The binder covers a patch of strands and loops on a YggU-like protein from Plenodomus. This surface includes the target's N-terminal stretch and mixes hydrophobic side chains with histidines and arginines. The binder is a 91-residue minibinder with a short strand and four helices. All structures and binding effects here are computed estimates, and only experiments could confirm them.

Target: MSFTAKLTPAIRSVRGSWHLHCHVKPGVDSSRNGISAVTEDAVKVCVAAQAKGGEANDAVLHVIRCALKARRDDVTIVRGLQSRVKIVAVSSLELGDIPTNSGVQRVKRSLLSASCTY

Starting design, the first baseline: QEITFTPEEMAKVRRFLGLLRDHFERAEAAGVTFIEALREFDRNMPAEFLVSERLEEPIEVILTMVEEEARKLGSEDGYPGPMEEIERLLQ

Predicted starting complex, target first:
């Protein structure tokens, strides 16, 4: 059986929020902590935290929250708690009132701006 | 891109889909929405589906496809929803 992967967009508009398809690399040197790339199908995130005890999850949320200037309660992991592929939902008033196409581009620009130190 | 599974990987994907289908059947019977059911399924994901890098992304792609069908179902009468998508993938 071959499985043709429909590329899931890195940023999807989902009722009242945006979903980020994050690919997480844990255990990196602290100087590499942050968003390393935003591609068509992934927000690539490096975190110094190890992949254990929820530490990587908290680190990913921190990185995304800082990049989007979002409040703690506005960013959650909705899937992939035990996986390196995580779906992060962002629900912010600054993002939620924007038309879908503009909102996706604004989110993408904010993430790219945070990753420009690569 | 196209992913070609080994027979062993395909068996794991089919087992994953079977577990997901059974979970959705129980959730529907209990009056739990498919979106809530997906979150519960993710929290209790058997480790066998997480030990292979080759499976992590295809599994998340499947879950996203099923989530999209679940969200469509919420607004339309007679729409078969995520269960039909799971059955299609099992073929």
């Amino acid at each position: 059986m071959s499985f043709t992967a429909k590329l899931t967009p890195a940023i999807r508009s989902v009722r009242g929020s945006w979903h980020l398809h994050c690919h997480v690399k844990p255990g990196v040197d602290s100087s590499r902590n942050g968003i390393s790339a935003v591609t068509e199908d992934a927000v690539k995130v490096c975190v110094a935290a190890q992949a254990k005890g929820g530490e990587a999850n908290d680190a990913v949320l921190h990185v995304i929250r800082c990049a989007l200037k979002a409040r703690r309660d506005d960013v959650t992991i909705v899937r992939g708690l035990q996986s390196r592929v995580k779906i992060v939902a962002v629900s912010s008033l600054e993002l939620g009132d924007i038309p879908t196409n503009s909102g996706v581009q604004r989110v993408k620009r904010s993430l790219l701006s945070a990753s420009c130190t690569y | 891109q196209e992913i070609t599974f080994t027979p062993e990987e395909m068996a794991k994907v089919r087992r994953f889909l079977g577990l997901l289908r059974d979970h959705f059947e129980r959730a529907e019977a209990a009056g739990v929405t498919f979106i809530e059911a997906l979150r519960e399924f993710d929290r209790n994901m058997p480790a066998e589906f997480l030990v292979s890098e080759r499976l992590e992304e295809p599994i998340e792609v499947i879950l996203t496809m099923v989530e999209e069908e679940a969200r469509k179902l919420g607004s339309e009468d007679g729409y078969p929803g995520p269960m039909e998508e799971i059955e299609r993938l099992l073929q």

## Round 1: E2D and E57L

Predicted affinity falls sharply with E2D and E57L. The binder's Glu2 hydrogen-bonds to target Ser2, while Glu57, on the third helix, sits near the like-charged target Asp41. Leucine would remove that repulsion, yet the variant has no reliable placement, and either replacement could be responsible.

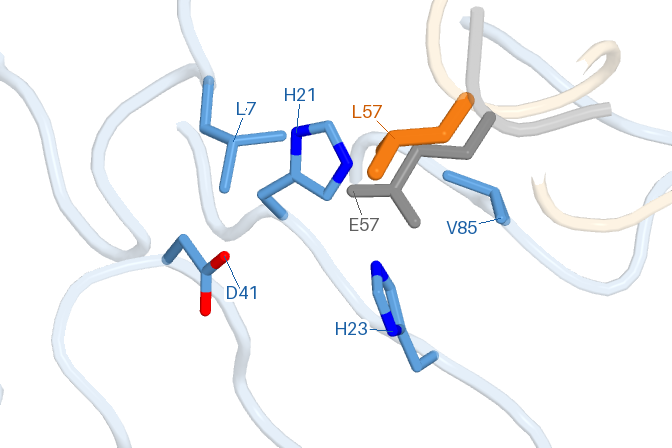
E57L near target Leu7, His21, His23 and Asp41, with the old side chain gray, the new one orange and target residues blue. Throughout, dashed lines are the polar contacts of just the one model drawn; a bond that most other predictions lack is treated as absent in the text.

## Round 2: T64Q and R71E

T64Q with R71E leaves predicted affinity about level, so the baseline stays. On the third helix, Gln64 keeps threonine's hydrogen bond to target Arg79 and trades contact with His21 for a bond to Arg12. Position 71 exchanges contact with target Val14 for a salt bridge to Arg15. The binder's Glu67 loses its bridge to Arg12, so gains and losses may cancel.

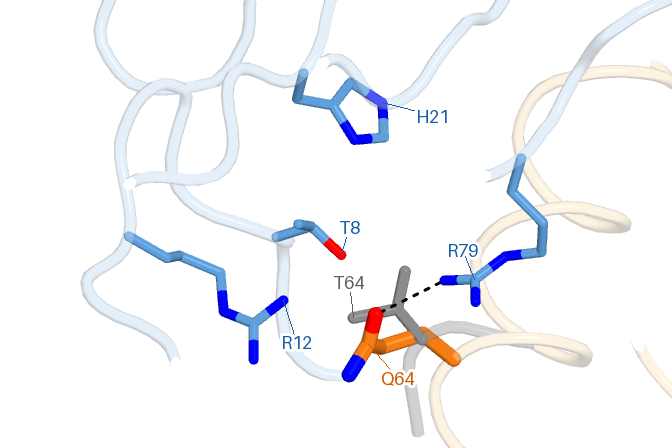
T64Q with target Thr8, Arg12, His21 and Arg79.

## Round 3: I3S and E67Q

The design carrying I3S and E67Q is far less likely to bind, by the model. In the baseline, the strand residue Ile3 pairs with and rests against target Phe3, and Glu67 bridges target Arg12 and Arg79. Losing hydrophobic bulk, negative charge or both could explain why the variant finds no dependable fit.

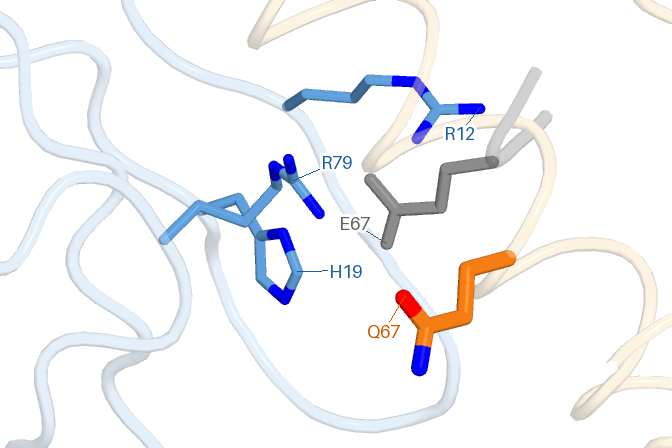
E67Q with target Arg12, His19 and Arg79.

## Round 4: E56D and E68K

Together, E56D and E68K are predicted to diminish binding greatly. The original glutamates, both on the third helix, form salt bridges with target Arg84 and Arg12 respectively. Aspartate shortens the reach and lysine puts a positive charge near an arginine, but the complex is too uncertain to show which matters.

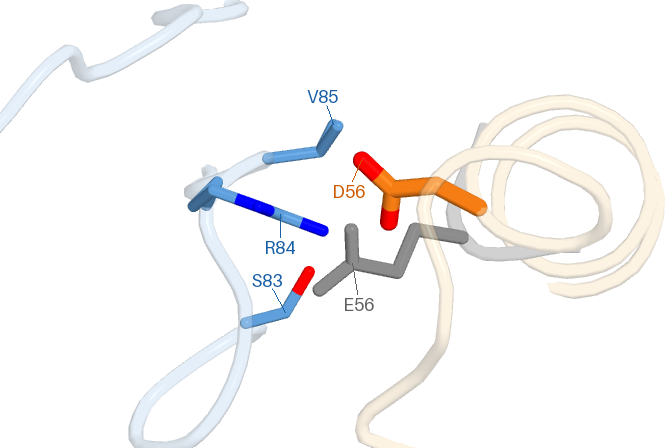
E56D, laid onto the earlier design's pose, with target Ser83, Arg84 and Val85.

## Round 5: E67T and L89V

With E67T and L89V, the modelled interface deteriorates badly. Threonine cannot make Glu67's salt bridges, and valine is shorter than the fourth helix's Leu89, which touches target Phe3. No credible arrangement emerges. Neutralizing Glu67 has again accompanied a large loss, though never as the sole change.

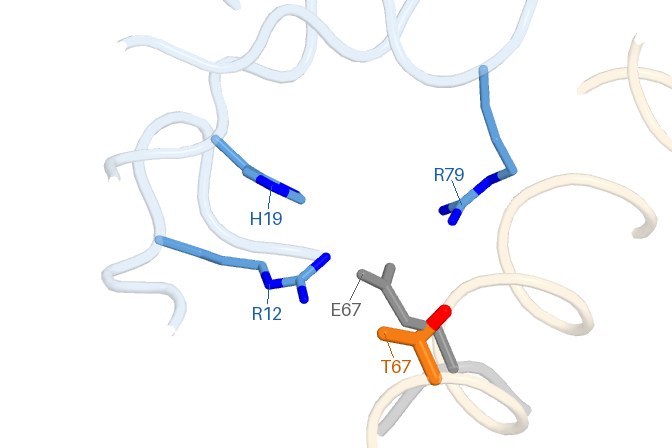
E67T, laid onto the earlier design's pose, with target Arg12, His19 and Arg79.

## Round 6: F5T and R43Y

F5T and R43Y bring a steep fall in predicted affinity. The binder's Phe5 lies against target Phe3, and Arg43, on the second helix, touches target Leu81 while its backbone bonds to Gln82. The variant's position is unresolved. Losing the aromatic contact is a plausible cause, but tyrosine may also fit poorly.

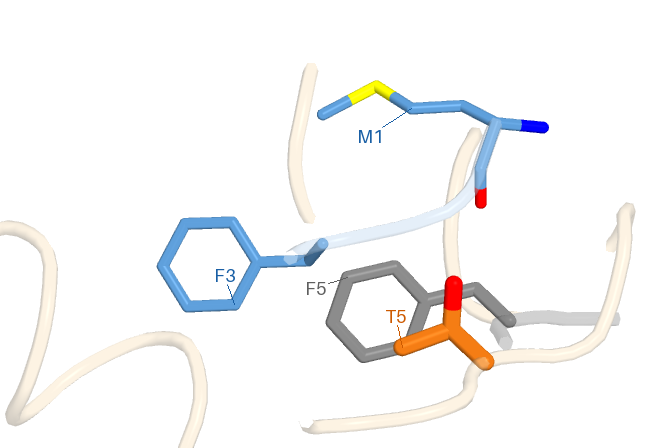
F5T, laid onto the earlier design's pose, with target Met1 and Phe3.

## Round 7: V66I

V66I is predicted to boost binding and becomes the baseline. Neither side chain at this third-helix position steadily touches the target. Elsewhere, Glu57 gains contact with target His23, while Gln1 loses its backbone bond to Ala5 and Arg71 leaves Val14. The extra carbon may adjust the binder's internal packing, but the contacts do not explain the gain.

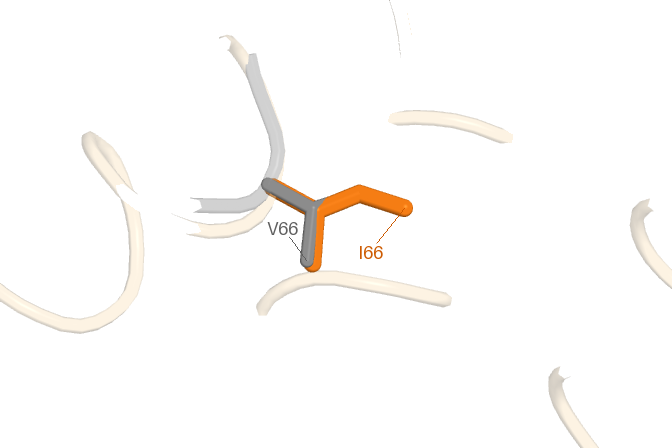
V66I, with no target residue close enough to draw.

## Round 8: E53D

Predicted affinity falls with E53D. In the current baseline, Glu53 of the third helix both lies along target Arg84 and forms a salt bridge with it. Aspartate keeps only the bridge, suggesting that length matters as well as charge. New contacts from Arg71 to target Val14 and Glu76 to target Arg15 do not compensate.

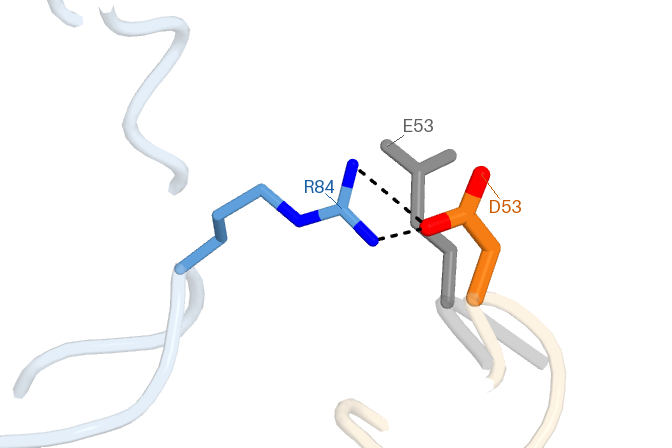
E53D with target Arg84.

## Round 9: V13W

V13W makes the design much less likely to bind, by the model. Val13, in the first helix, has no lasting target contact, and the variant cannot be placed with confidence. Bulky tryptophan may disturb the binder's own packing, though the contacts offer no explanation.

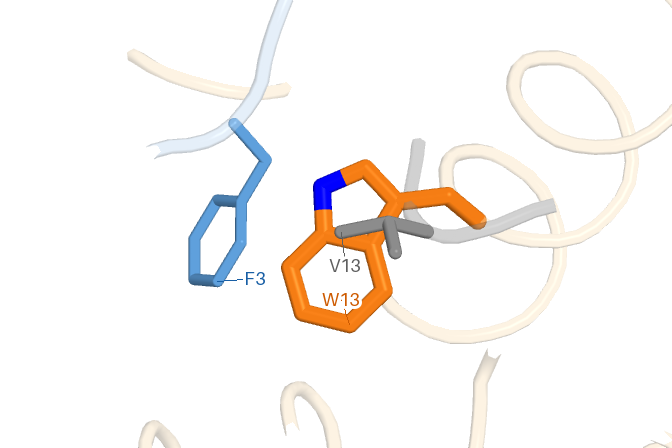
V13W with target Phe3.

## Round 10: L55M and E68D

The modelled interface improves with L55M and E68D, and both enter the baseline. Position 55, on the third helix, has no steady target contact before or after, and Asp68 preserves the bridge to target Arg12. The binder's Val51 gains a backbone bond to Arg84, Glu56 meets Val85, and Glu53 gives up lying along Arg84 while bonding to His23. The helix may sit differently, but neither replacement can be credited alone.

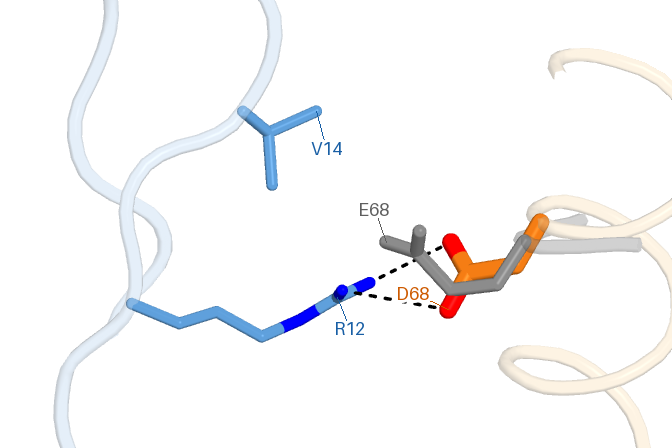
E68D with target Arg12 and Val14.

## Round 11: E57D

E57D alone is predicted to diminish binding severely. The baseline's Glu57 now touches target Leu7 and hydrogen-bonds to His21 and His23, whereas the variant has no trustworthy placement. Aspartate may be too short to reach the histidines. Leucine, tried in round 1, cannot make such side-chain bonds at all.

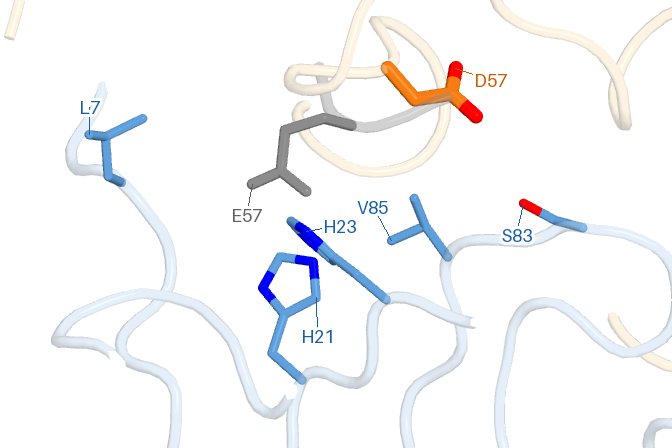
E57D with target Leu7, His21, His23, Ser83 and Val85.

## Round 12: P58K and T64Q

Predicted affinity rises markedly with P58K and T64Q, giving a new baseline. Position 58 makes no steady target contact either way, and Gln64 retains the bond to target Arg79. The binder's Ile3, Thr4 and Met65 gain contacts with target Ala5, Thr4 and Phe3 respectively. Backbone bonds from Leu50 and Val51 to Arg84 disappear, as does Glu56's contact with Val85.

Removing proline may steady the third helix. That would fit the neutral result when T64Q appeared in round 2, but its partner and baseline differed there, so the credit remains shared.

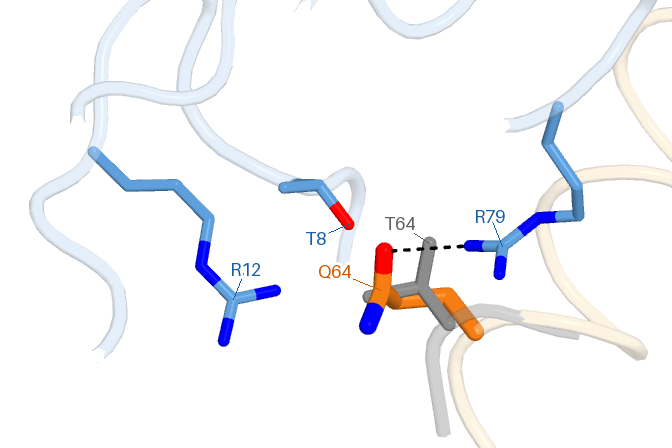
T64Q with target Thr8, Arg12 and Arg79.

## Round 13: E56L and Q64L

Under E56L and Q64L, the modelled interface deteriorates drastically. Glu56 holds target Arg84 through a salt bridge and a hydrogen bond to its backbone, and Gln64 bonds to target Arg79. Leucine side chains can do none of this, which may be why no convincing complex forms.

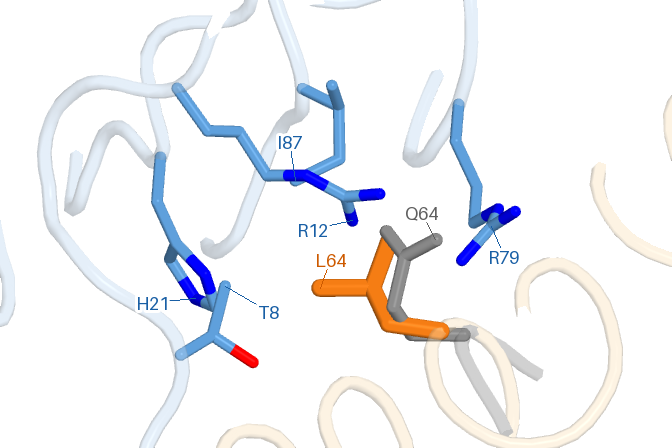
Q64L with target Thr8, Arg12, His21, Arg79 and Ile87.

## Round 14: L63E and L89P

Combining L63E and L89P makes binding far less likely, by the model. The binder's Leu63 rests against target Arg79, while Leu89 now only grazes target Phe3. Glutamate could in principle pair with the arginine, yet the variant's placement is unreliable. Crowding among the binder's acids, or proline distorting the fourth helix, could be the cause.

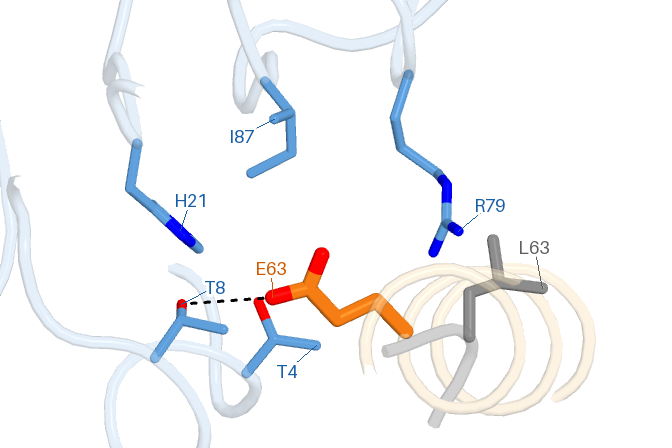
L63E with target Thr4, Thr8, His21, Arg79 and Ile87.

## Round 15: E60D and E76M

Predicted affinity hardly moves with E60D and E76M, and neither is kept. Asp60, on the third helix, retains the bridge to target Arg79 and contact with Val85, but no longer lies against Arg79 or Ile87. In a binder loop, Met76 forfeits the bridge to target Arg15. New contacts from Gln64 to target His21 and Arg79 may offset these losses.

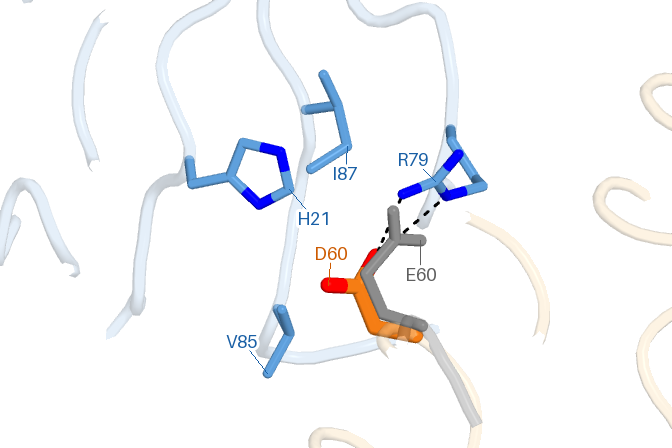
E60D with target His21, Arg79, Val85 and Ile87.

## Round 16: T6M and L90I

The modelled interface is about as good after T6M and L90I, so the baseline stands. Loop position 6 goes from brushing target Met1 to brushing Ser2, which Pro7 now also contacts. Ile90, in the fourth helix, lacks leucine's contact with target Phe3. These contacts appear peripheral.

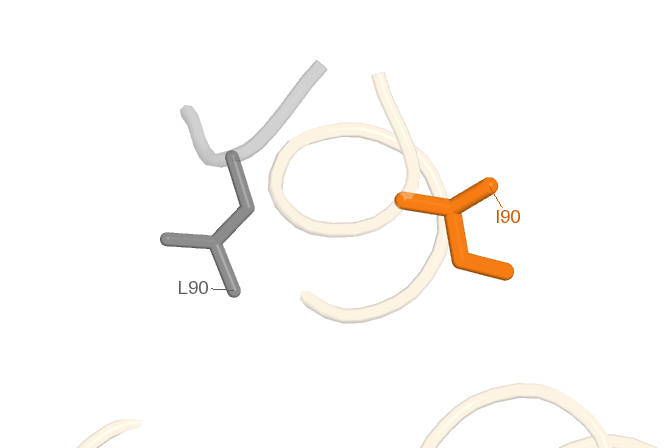
L90I, with the old binder laid onto the new pose and no target residue close enough to draw.

## Round 17: L50E

L50E is predicted to diminish binding and is dropped. The loop residue Leu50 nestles against target Gln82 and Ser83, whereas glutamate makes no lasting contact. The binder's Glu56 also loses its bond to the backbone of Arg84. A charged side chain may prefer solvent, loosening this edge of the interface.

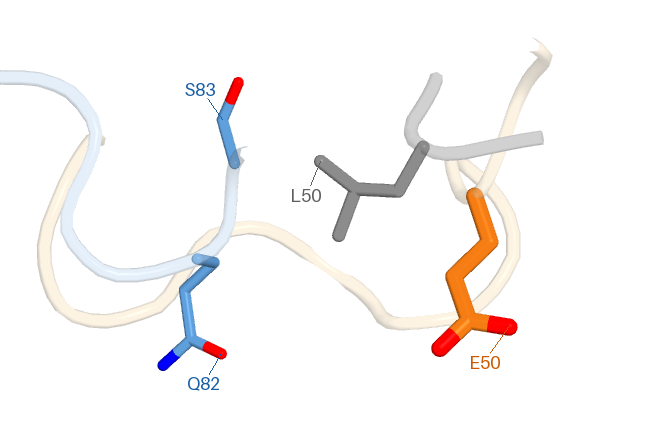
L50E with target Gln82 and Ser83.

## What the target favors

The best design comes from round 12 and carries L55M, P58K, T64Q, V66I and E68D. Its modelled interface is confident, and its predicted binding is far better than the start's.

Final design: QEITFTPEEMAKVRRFLGLLRDHFERAEAAGVTFIEALREFDRNMPAEFLVSERMEEKIEVILQMIEDEARKLGSEDGYPGPMEEIERLLQ

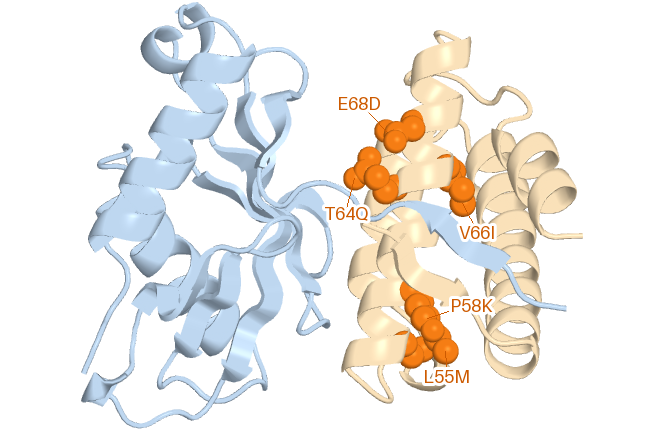
The final complex, with the target pale blue, the binder pale orange and side chains that differ from the start as orange spheres.

The predictions favor a binder strand paired with the target's N-terminal strand. In the final model, binder Gln1, Ile3 and Phe5 make backbone bonds to target Leu7, Ala5 and Phe3, a shift from the starting register. Hydrophobic binder residues Phe5, Met10 and Met65 surround target Phe3, while Asp42, Arg43 and Leu50 cover the target loop from Gly80 to Ser83.

Along the third helix, the model favors acids facing the target's arginines: Glu56 at Arg84, Glu60 and Glu67 at Arg79, and Asp68 at Arg12. Polar Gln64 and hydrophobic Leu63 also meet Arg79. Single replacements support full-length glutamates at binder positions 53 and 57, leucine over glutamate at 50, isoleucine over valine at 66, and avoiding tryptophan at 13. Paired replacements suggest, less firmly, keeping proline out of positions 58 and 89, retaining hydrophobic bulk at 3 and 5, and avoiding neutral or positive side chains in place of the acids at 56, 67 and 68.